# Mutating a helical minibinder against a CBM-cenC domain

A leucine on one strand of the target lay against both of the first two helices of the starting design, an 88-residue minibinder. The target was a CBM-cenC domain-containing protein from Flammeovirga yaeyamensis, possibly just one domain of it. All structures and outcomes here were computed, and none was checked by experiment.

Target sequence: MGDWETTGKVKLMTKKGSFDGQNHIKLSPNSEATISKTIKLKPNTTYILSAYARLPNSDGKTIYENGWLGVKNYGAGQQPIIKYFKNDWYRQSILFTTGSNANKTLVYFTNKWKKHEVRVDHFELIESPSLKDSSI

Starting binder: MIVQELVFKLQRLYQKASEFVEKNEEKMSDEQLEQFFKLFRNIQELSQELIEVIEGNPPDVRELIKKVRKNLEEFEELLEKIMKEVNQ

Folding the sequences together gives this model.
């Protein structure tokens, strides 16, 4: 992740344990490990942010301390997050609409677990497609 | 865009519930926390299904919309019930 910023204990992991056999990112526990990127986005535009993650050895009980995907500074007041809690790879997504100034939109993944690592892979940010039938 | 509107409603409810747990965890019983974890998982699951419709992965959208609307009503009722119980 050459153009991503990191804080805490973040490590690039190879092959084994990856979602699709490629590299993934490990966010170590008890370091508030975070990977983030500032991106210039179009104003007044809806985007989908997604990632795959897993919590190896999760017991499934402590969802509010799990790692989470988030986005902020996109010109609106909300800072939506989505938390991961399974010990198996799965995808979660955030839908958000930028305001008038989204030049420094921050996308990030953070791990605040004290005991358990989080593995993250396959970050994706796309402009939301238009639905042809708006009644749906 | 009804699908998009439902996703935003689910995300707002998720955030409201998450903020409540963060502020009140110490006052909540294990049973109340378990109800919130179930709520979080259900909201995330429905939100993800709707977002996949937006991305062009076509499940039966009409049945999904009905399911989400019904669940939103139930989620709001459950959240209000638990918040009232915790604050008594």
């Amino acid at each position: 992740m050459g153009d991503w910023e990191t804080t805490g204990k973040v490590k690039l992991m190879t092959k084994k344990g990856s979602f699709d056999g490629q590299n993934h990112i490990k966010l170590s526990p008890n370091s508030e490990a975070t990977i983030s990127k500032t991106i210039k986005l179009k104003p007044n535009t809806t985007y989908i942010l997604s990632a795959y993650a897993r919590l190896p050895n999760s017991d499934g009980k402590t969802i509010y301390e799990n790692g989470w995907l988030g986005v902020k500074n996109y010109g609106a007041g909300q800072q939506p997050i989505i938390k991961y809690f399974k010990n198996d790879w799965y995808r979660q997504s955030i839908l958000f609409t930028t305001g008038s100034n989204a030049n420094k939109t921050l996308v990030y993944f953070t791990n605040k677990w004290k005991k358990h690592e989080v593995r993250v892979d396959h970050f994706e940010l796309i402009e939301s497609p238009s639905l042809k039938d708006s009644s749906i | 865009m009804i699908v998009q509107e439902l996703v935003f409603k689910l995300q707002r409810l998720y955030q409201k519930a998450s903020e409540f747990v963060e502020k009140n965890e110490e006052k909540m019983s294990d049973e109340q926390l378990e109800q919130f974890f179930k709520l979080f998982r259900n909201i995330q699951e429905l939100s993800q299904e709707l977002i996949e419709v937006i991305e062009g992965n076509p499940p039966d959208v009409r049945e999904l919309i009905k399911k989400v609307r019904k669940n939103l009503e139930e989620f709001e009722e459950l959240l209000e019930k638990i918040m009232k119980e915790v604050n008594q």

That leucine was target L95. Helix 1 also reached target F96 and K83, while helix 2 ran from target I63 and Y64 to target R91 and I48. Each mutant was made from the running best and compared with it. Residues belong to the binder unless marked as the target's.

1. S18N+L33G+N57Q was predicted to bind better than the start. S18 had only grazed target K83, whereas the longer N18 hydrogen-bonded to it and lay against target W68. Q57 reached target L131, and G33 came faintly into contact with target I63 and Y64. The added reach at 18 and 57 may have helped, though neither was tested alone. This mutant became the running best.

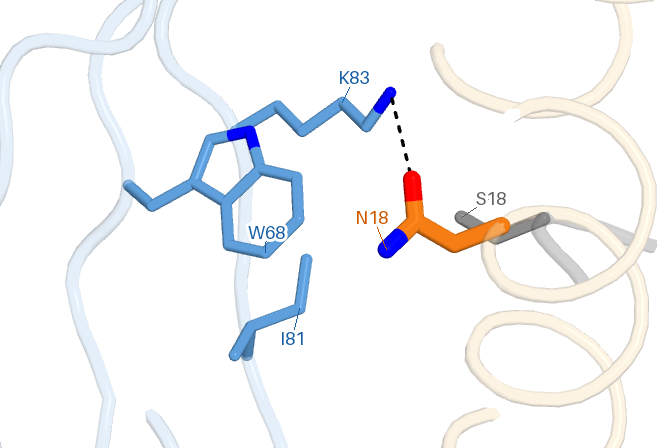
S18N beside target W68, I81 and K83, with the old side chain gray, the new one orange and target residues blue. Each close-up shows one of several predicted models, with close polar atoms joined by dashes; a bond that most other predictions lack is treated as absent in the text.

2. E22L+F40Y+Q44E+I65K ranked worse. L22 gave up a salt bridge to target K112 and most of its contact with target W68. Y40 kept target I63 but lost target K83 and F85, E44 lost the hydrogen bond to the target K83 backbone, and K65 loosened from target I136. With every site shedding something, no single cause stood out.

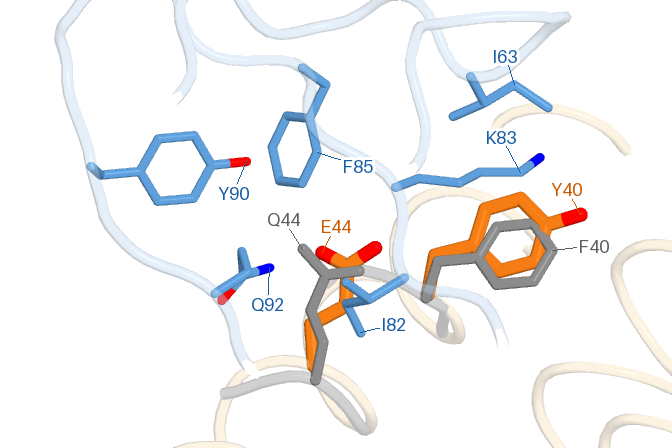
Q44E and F40Y near target I63, I82, K83, F85 and Q92.

3. With E25R+F37L+Q48E+E55I, computed binding went up. E48 kept the hydrogen bonds to target S93 and took over the salt bridge to target R91 from position 55, where isoleucine now rested on target I48 and I126. R25 stayed against target Y64 while removing a likely repulsion from target E65, and L37 still covered target I63 and F85. Better matching of charge and hydrophobicity plausibly explained the gain, and all four mutations were carried forward.

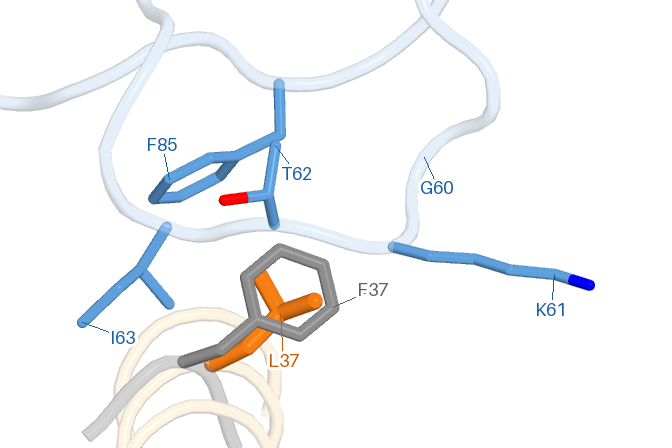
F37L among target G60, K61, T62, I63 and F85.

4. N18D+I54M+Q57L produced a large predicted loss. Q57 had hydrogen-bonded to the target S130 backbone and touched target L131; leucine, with no polar side-chain group, held neither. D18 formed a salt bridge to target K83 and M54 still met target L95, but nearby E22 left target W68. Position 57 showed the clearest damage, although the blame could have been shared.

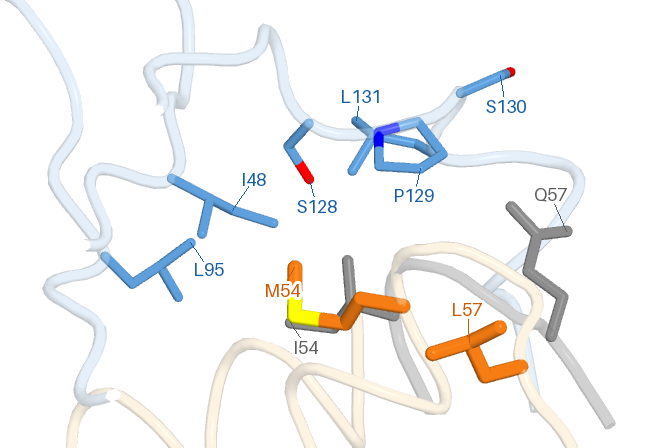
I54M and Q57L near target L95, P129, S130 and L131.

5. Q4A+N18D+Q44G was less likely to bind, by the model. A4 scarcely reached target L95, and G44 lost the hydrogen bond to target Q92 and most contact with target I82. D18 again paired with target K83, and again E22 left target W68, so the new salt bridge may have come at a neighbor's expense.

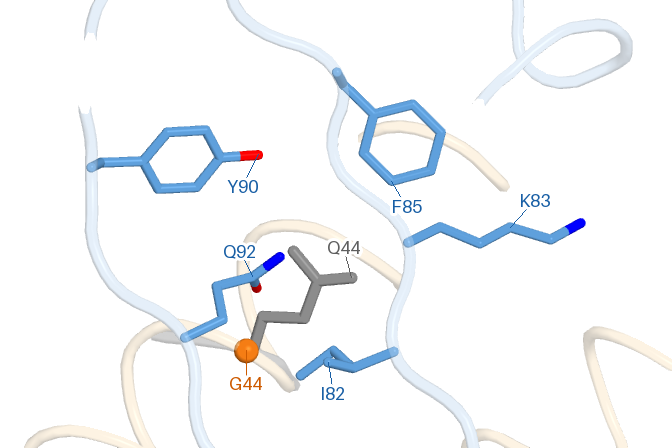
Q44G facing target I82, K83, F85, Y90 and Q92.

6. Computed binding fell steeply with Q11R+G33D+F40Y+I54P. R11 kept the hydrogen bond to the target L95 backbone but shifted its side-chain contact to target P80. P54 also left target L95, for target P129 and L131, and proline may have distorted the end of helix 2. Y40 preserved its contacts and D33 hydrogen-bonded to target Y64, so the uncovering of the leucine seemed the likelier cause.

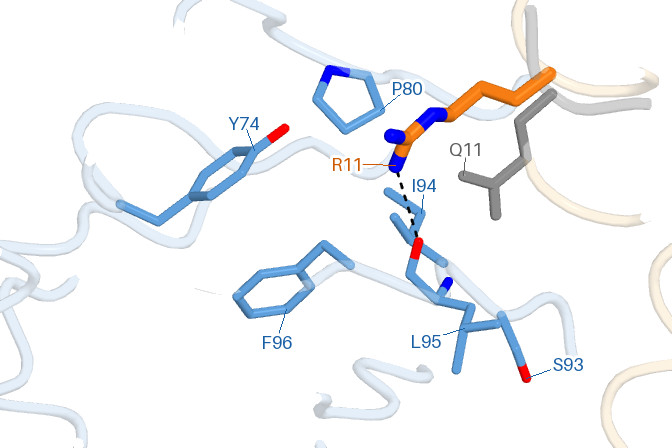
Q11R near target P80, I94, L95 and F96.

7. Q11W+Q15Y+R41S was predicted to bind worse. Q11, Q15 and R41 had hydrogen-bonded to the backbone of target L95, I81 and G60, respectively, and all those bonds disappeared. W11 settled on target I82, Y15 lay against target Q78 and P80, and S41 merely brushed target F85. Aromatic bulk apparently could not replace the polar contacts.

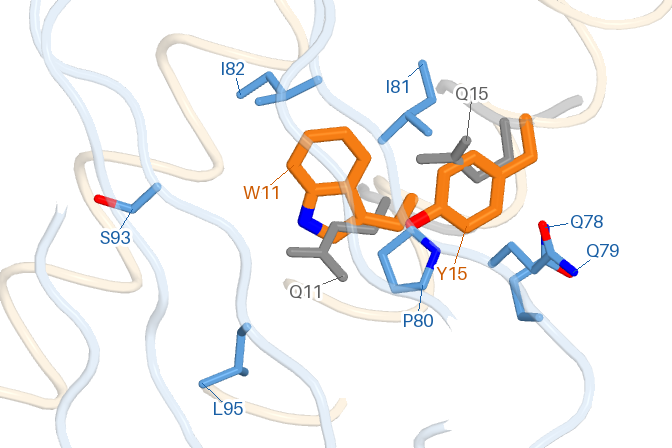
Q15Y and Q11W near target Q78, P80, I81, I82 and L95.

8. I2W+Q11L+V61M also ranked worse. L11 nestled against target I94 and L95 but could not donate the glutamine's hydrogen bond, and I54 slipped off target L95. Neither W2 nor M61 kept contact with target I136, so losses at either site could have contributed.

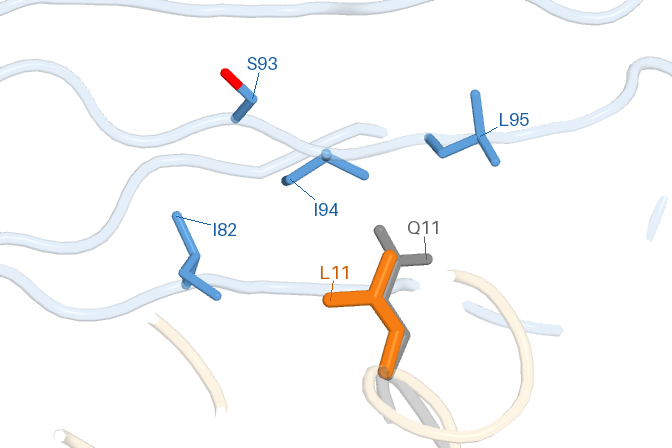
Q11L beside target I82, S93, I94 and L95.

9. M1S+M28I+R41L+Q44G left computed binding about the same. L41 exchanged the hydrogen bond to target G60 for hydrophobic contact with target F85. S1 drew back from target L131, I28 remained marginal, and G44 again released target Q92. These contacts seemed dispensable, unless L41 compensated for them. The running best was retained.

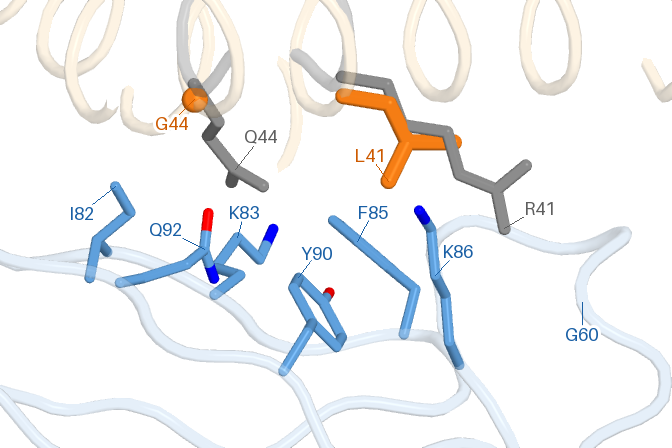
Q44G and R41L near target G60, I82, F85 and Q92.

10. F36Y+L37K+P58E brought a predicted loss. Y36 sat more firmly on target I63. K37 kept target I63 and F85 and hydrogen-bonded to the target G60 backbone, while R41 lost its own bond there. E58 dropped a faint contact with target I136, and I54 left target L95. The contacts did not single out a cause.

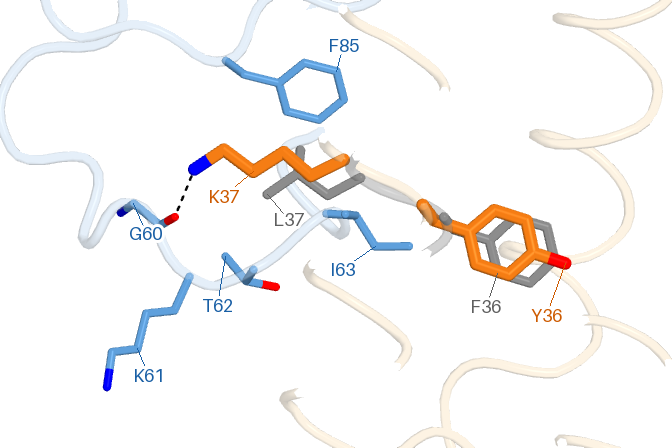
L37K and F36Y near target G60, K61, I63 and F85.

11. By the model, Q11E+R25K+R41Y+I54M was less likely to bind. E11 and M54 still met target L95, K25 stayed on target Y64, and Y41 moved from target G60 to target F85 and K86. Elsewhere, Q4 left target L95 and E48 lost its salt bridge to target R91. Those indirect losses may have mattered more than the local changes.

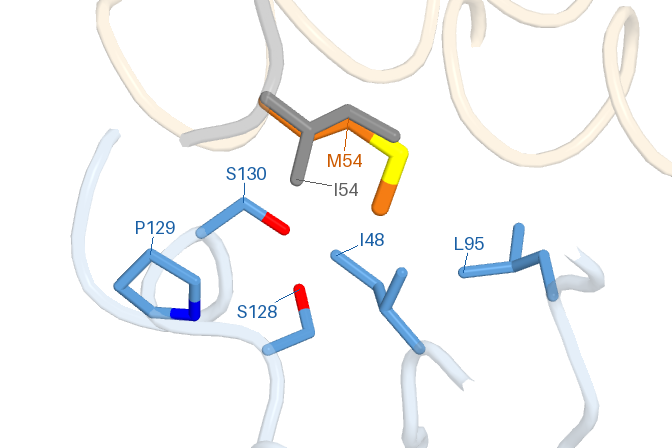
I54M near target I48, L95, S128, P129 and S130.

12. F20Y+G33P+Q44G ranked about level with the running best and was not kept. Position 20 stayed off the interface, and P33 pressed against target I63 and Y64. G44 again gave up its hold on target I82 and Q92, further evidence that this glutamine was not essential.

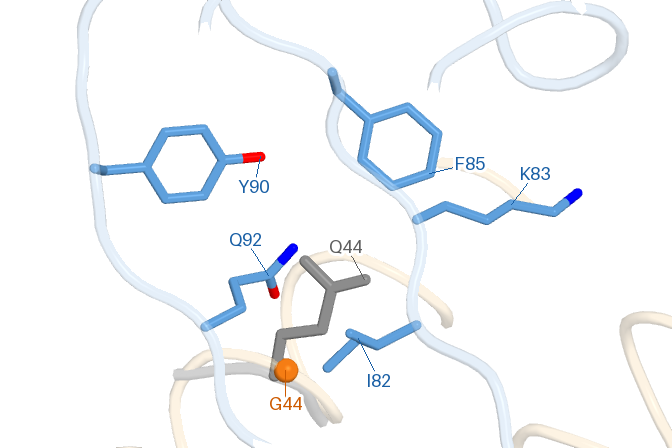
Q44G opposite target I82, K83, F85, Y90 and Q92.

13. Q15N+Q44G+G56A made little predicted difference. N15 lost contact with target P80 but hydrogen-bonded to the backbone of both target Q79 and I81, suggesting that a shorter amide could serve here. G44 behaved as before, and A56, like the glycine it replaced, made no lasting contact.

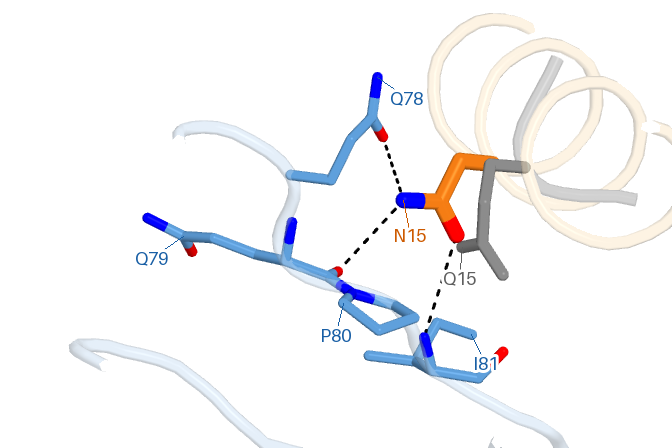
Q15N alongside target Q78, Q79, P80 and I81.

14. Computed binding held steady with I2V+V3R+V21H. Positions 2 and 3 both let go of target I136, although R3 found target L131, and H21 covered target I63 and Y64 as valine had. I54 also left target L95, so losing that contact did not always carry a predicted cost.

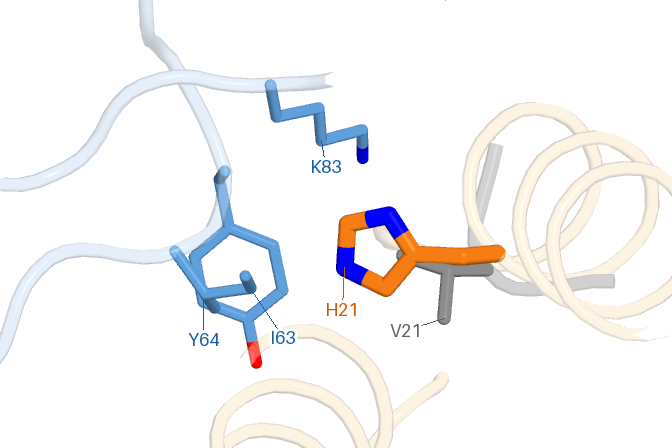
V21H near target I63, Y64 and K83.

15. V21I+L37K+R41Q was predicted to bind about as well as the running best. I21 kept target Y64 but lost target I63. K37 again lay along target I63 and F85 and supplied the hydrogen bond to target G60, which Q41 no longer made. Lysine at 37 could therefore be tolerated, making it a weaker suspect in mutant 10.

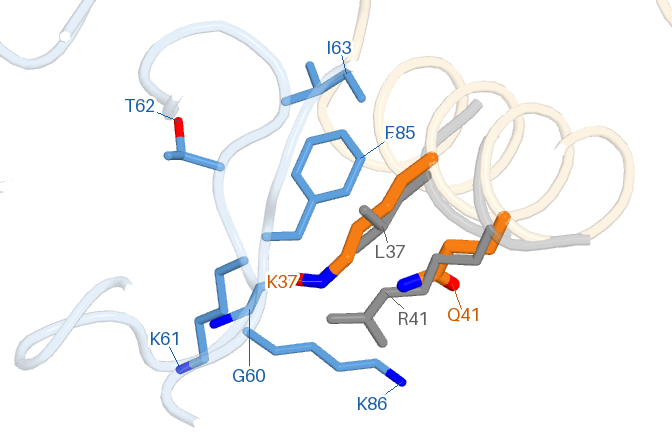
L37K and R41Q near target G60, I63, F85 and K86.

16. Q4A+Q44G+E80D gave no clear predicted change. A4 and G44 again retreated from target L95 and Q92, respectively, and D80 lay away from the interface. Mutant 5 had the same two truncations but ranked worse, which pointed to N18D as its liability, assuming E80D was inert.

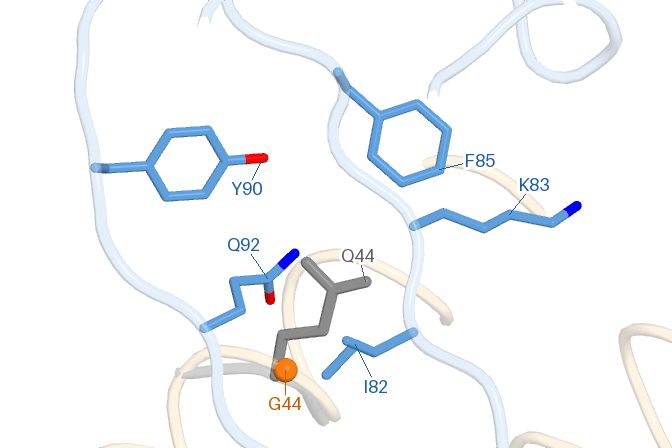
Q44G across from target I82, K83, F85, Y90 and Q92.

17. With E22S+L37A+I51V, computed binding went down. S22 lost target W68 and the salt bridge to target K83. A37 no longer reached target I63 or F85, and V51 kept target I48 and S93 but fell short of target L95. The smaller side chains probably left hydrophobic surface uncovered, which a new salt bridge from E34 to target K61 did not offset.

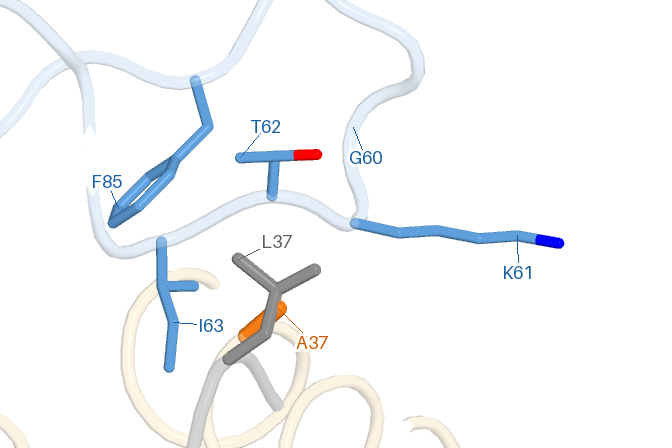
L37A near target G60, K61, T62, I63 and F85.

Mutant 3 finished as the overall best, carrying S18N+E25R+L33G+F37L+Q48E+E55I+N57Q. It ranked far better than the start, and its interface was predicted with confidence.

Final binder: MIVQELVFKLQRLYQKANEFVEKNREKMSDEQGEQFLKLFRNIQELSEELIEVIIGQPPDVRELIKKVRKNLEEFEELLEKIMKEVNQ

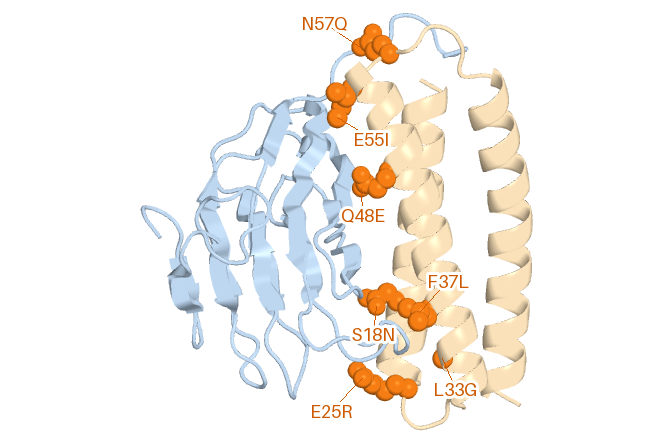
The final complex, with the target pale blue, the binder pale orange and side chains that differ from the start as orange spheres.

The predictions favored hydrophobic cover around target L95, from V7, F8, I51 and I54, extended by I55 onto target I48 and I126. Target I63 and F85 suited F40 and a side chain at 37 long enough to reach both, such as leucine. Among the polar contacts, the model favored neutral amides at 11, 15 and 57 facing the target backbone, N18 and E22 near target K83 and W68, E48 at target R91 and S93, and arginine over glutamate at 25. Positions 4, 21, 41 and 44 were more forgiving.

The changes to avoid, by the model, were replacing Q11 or Q57, aspartate at 18, tyrosine at 40, methionine or proline at 54, and shrinking 22, 37 and 51 together. Every mutant combined several mutations, so each of these preferences remained an inference.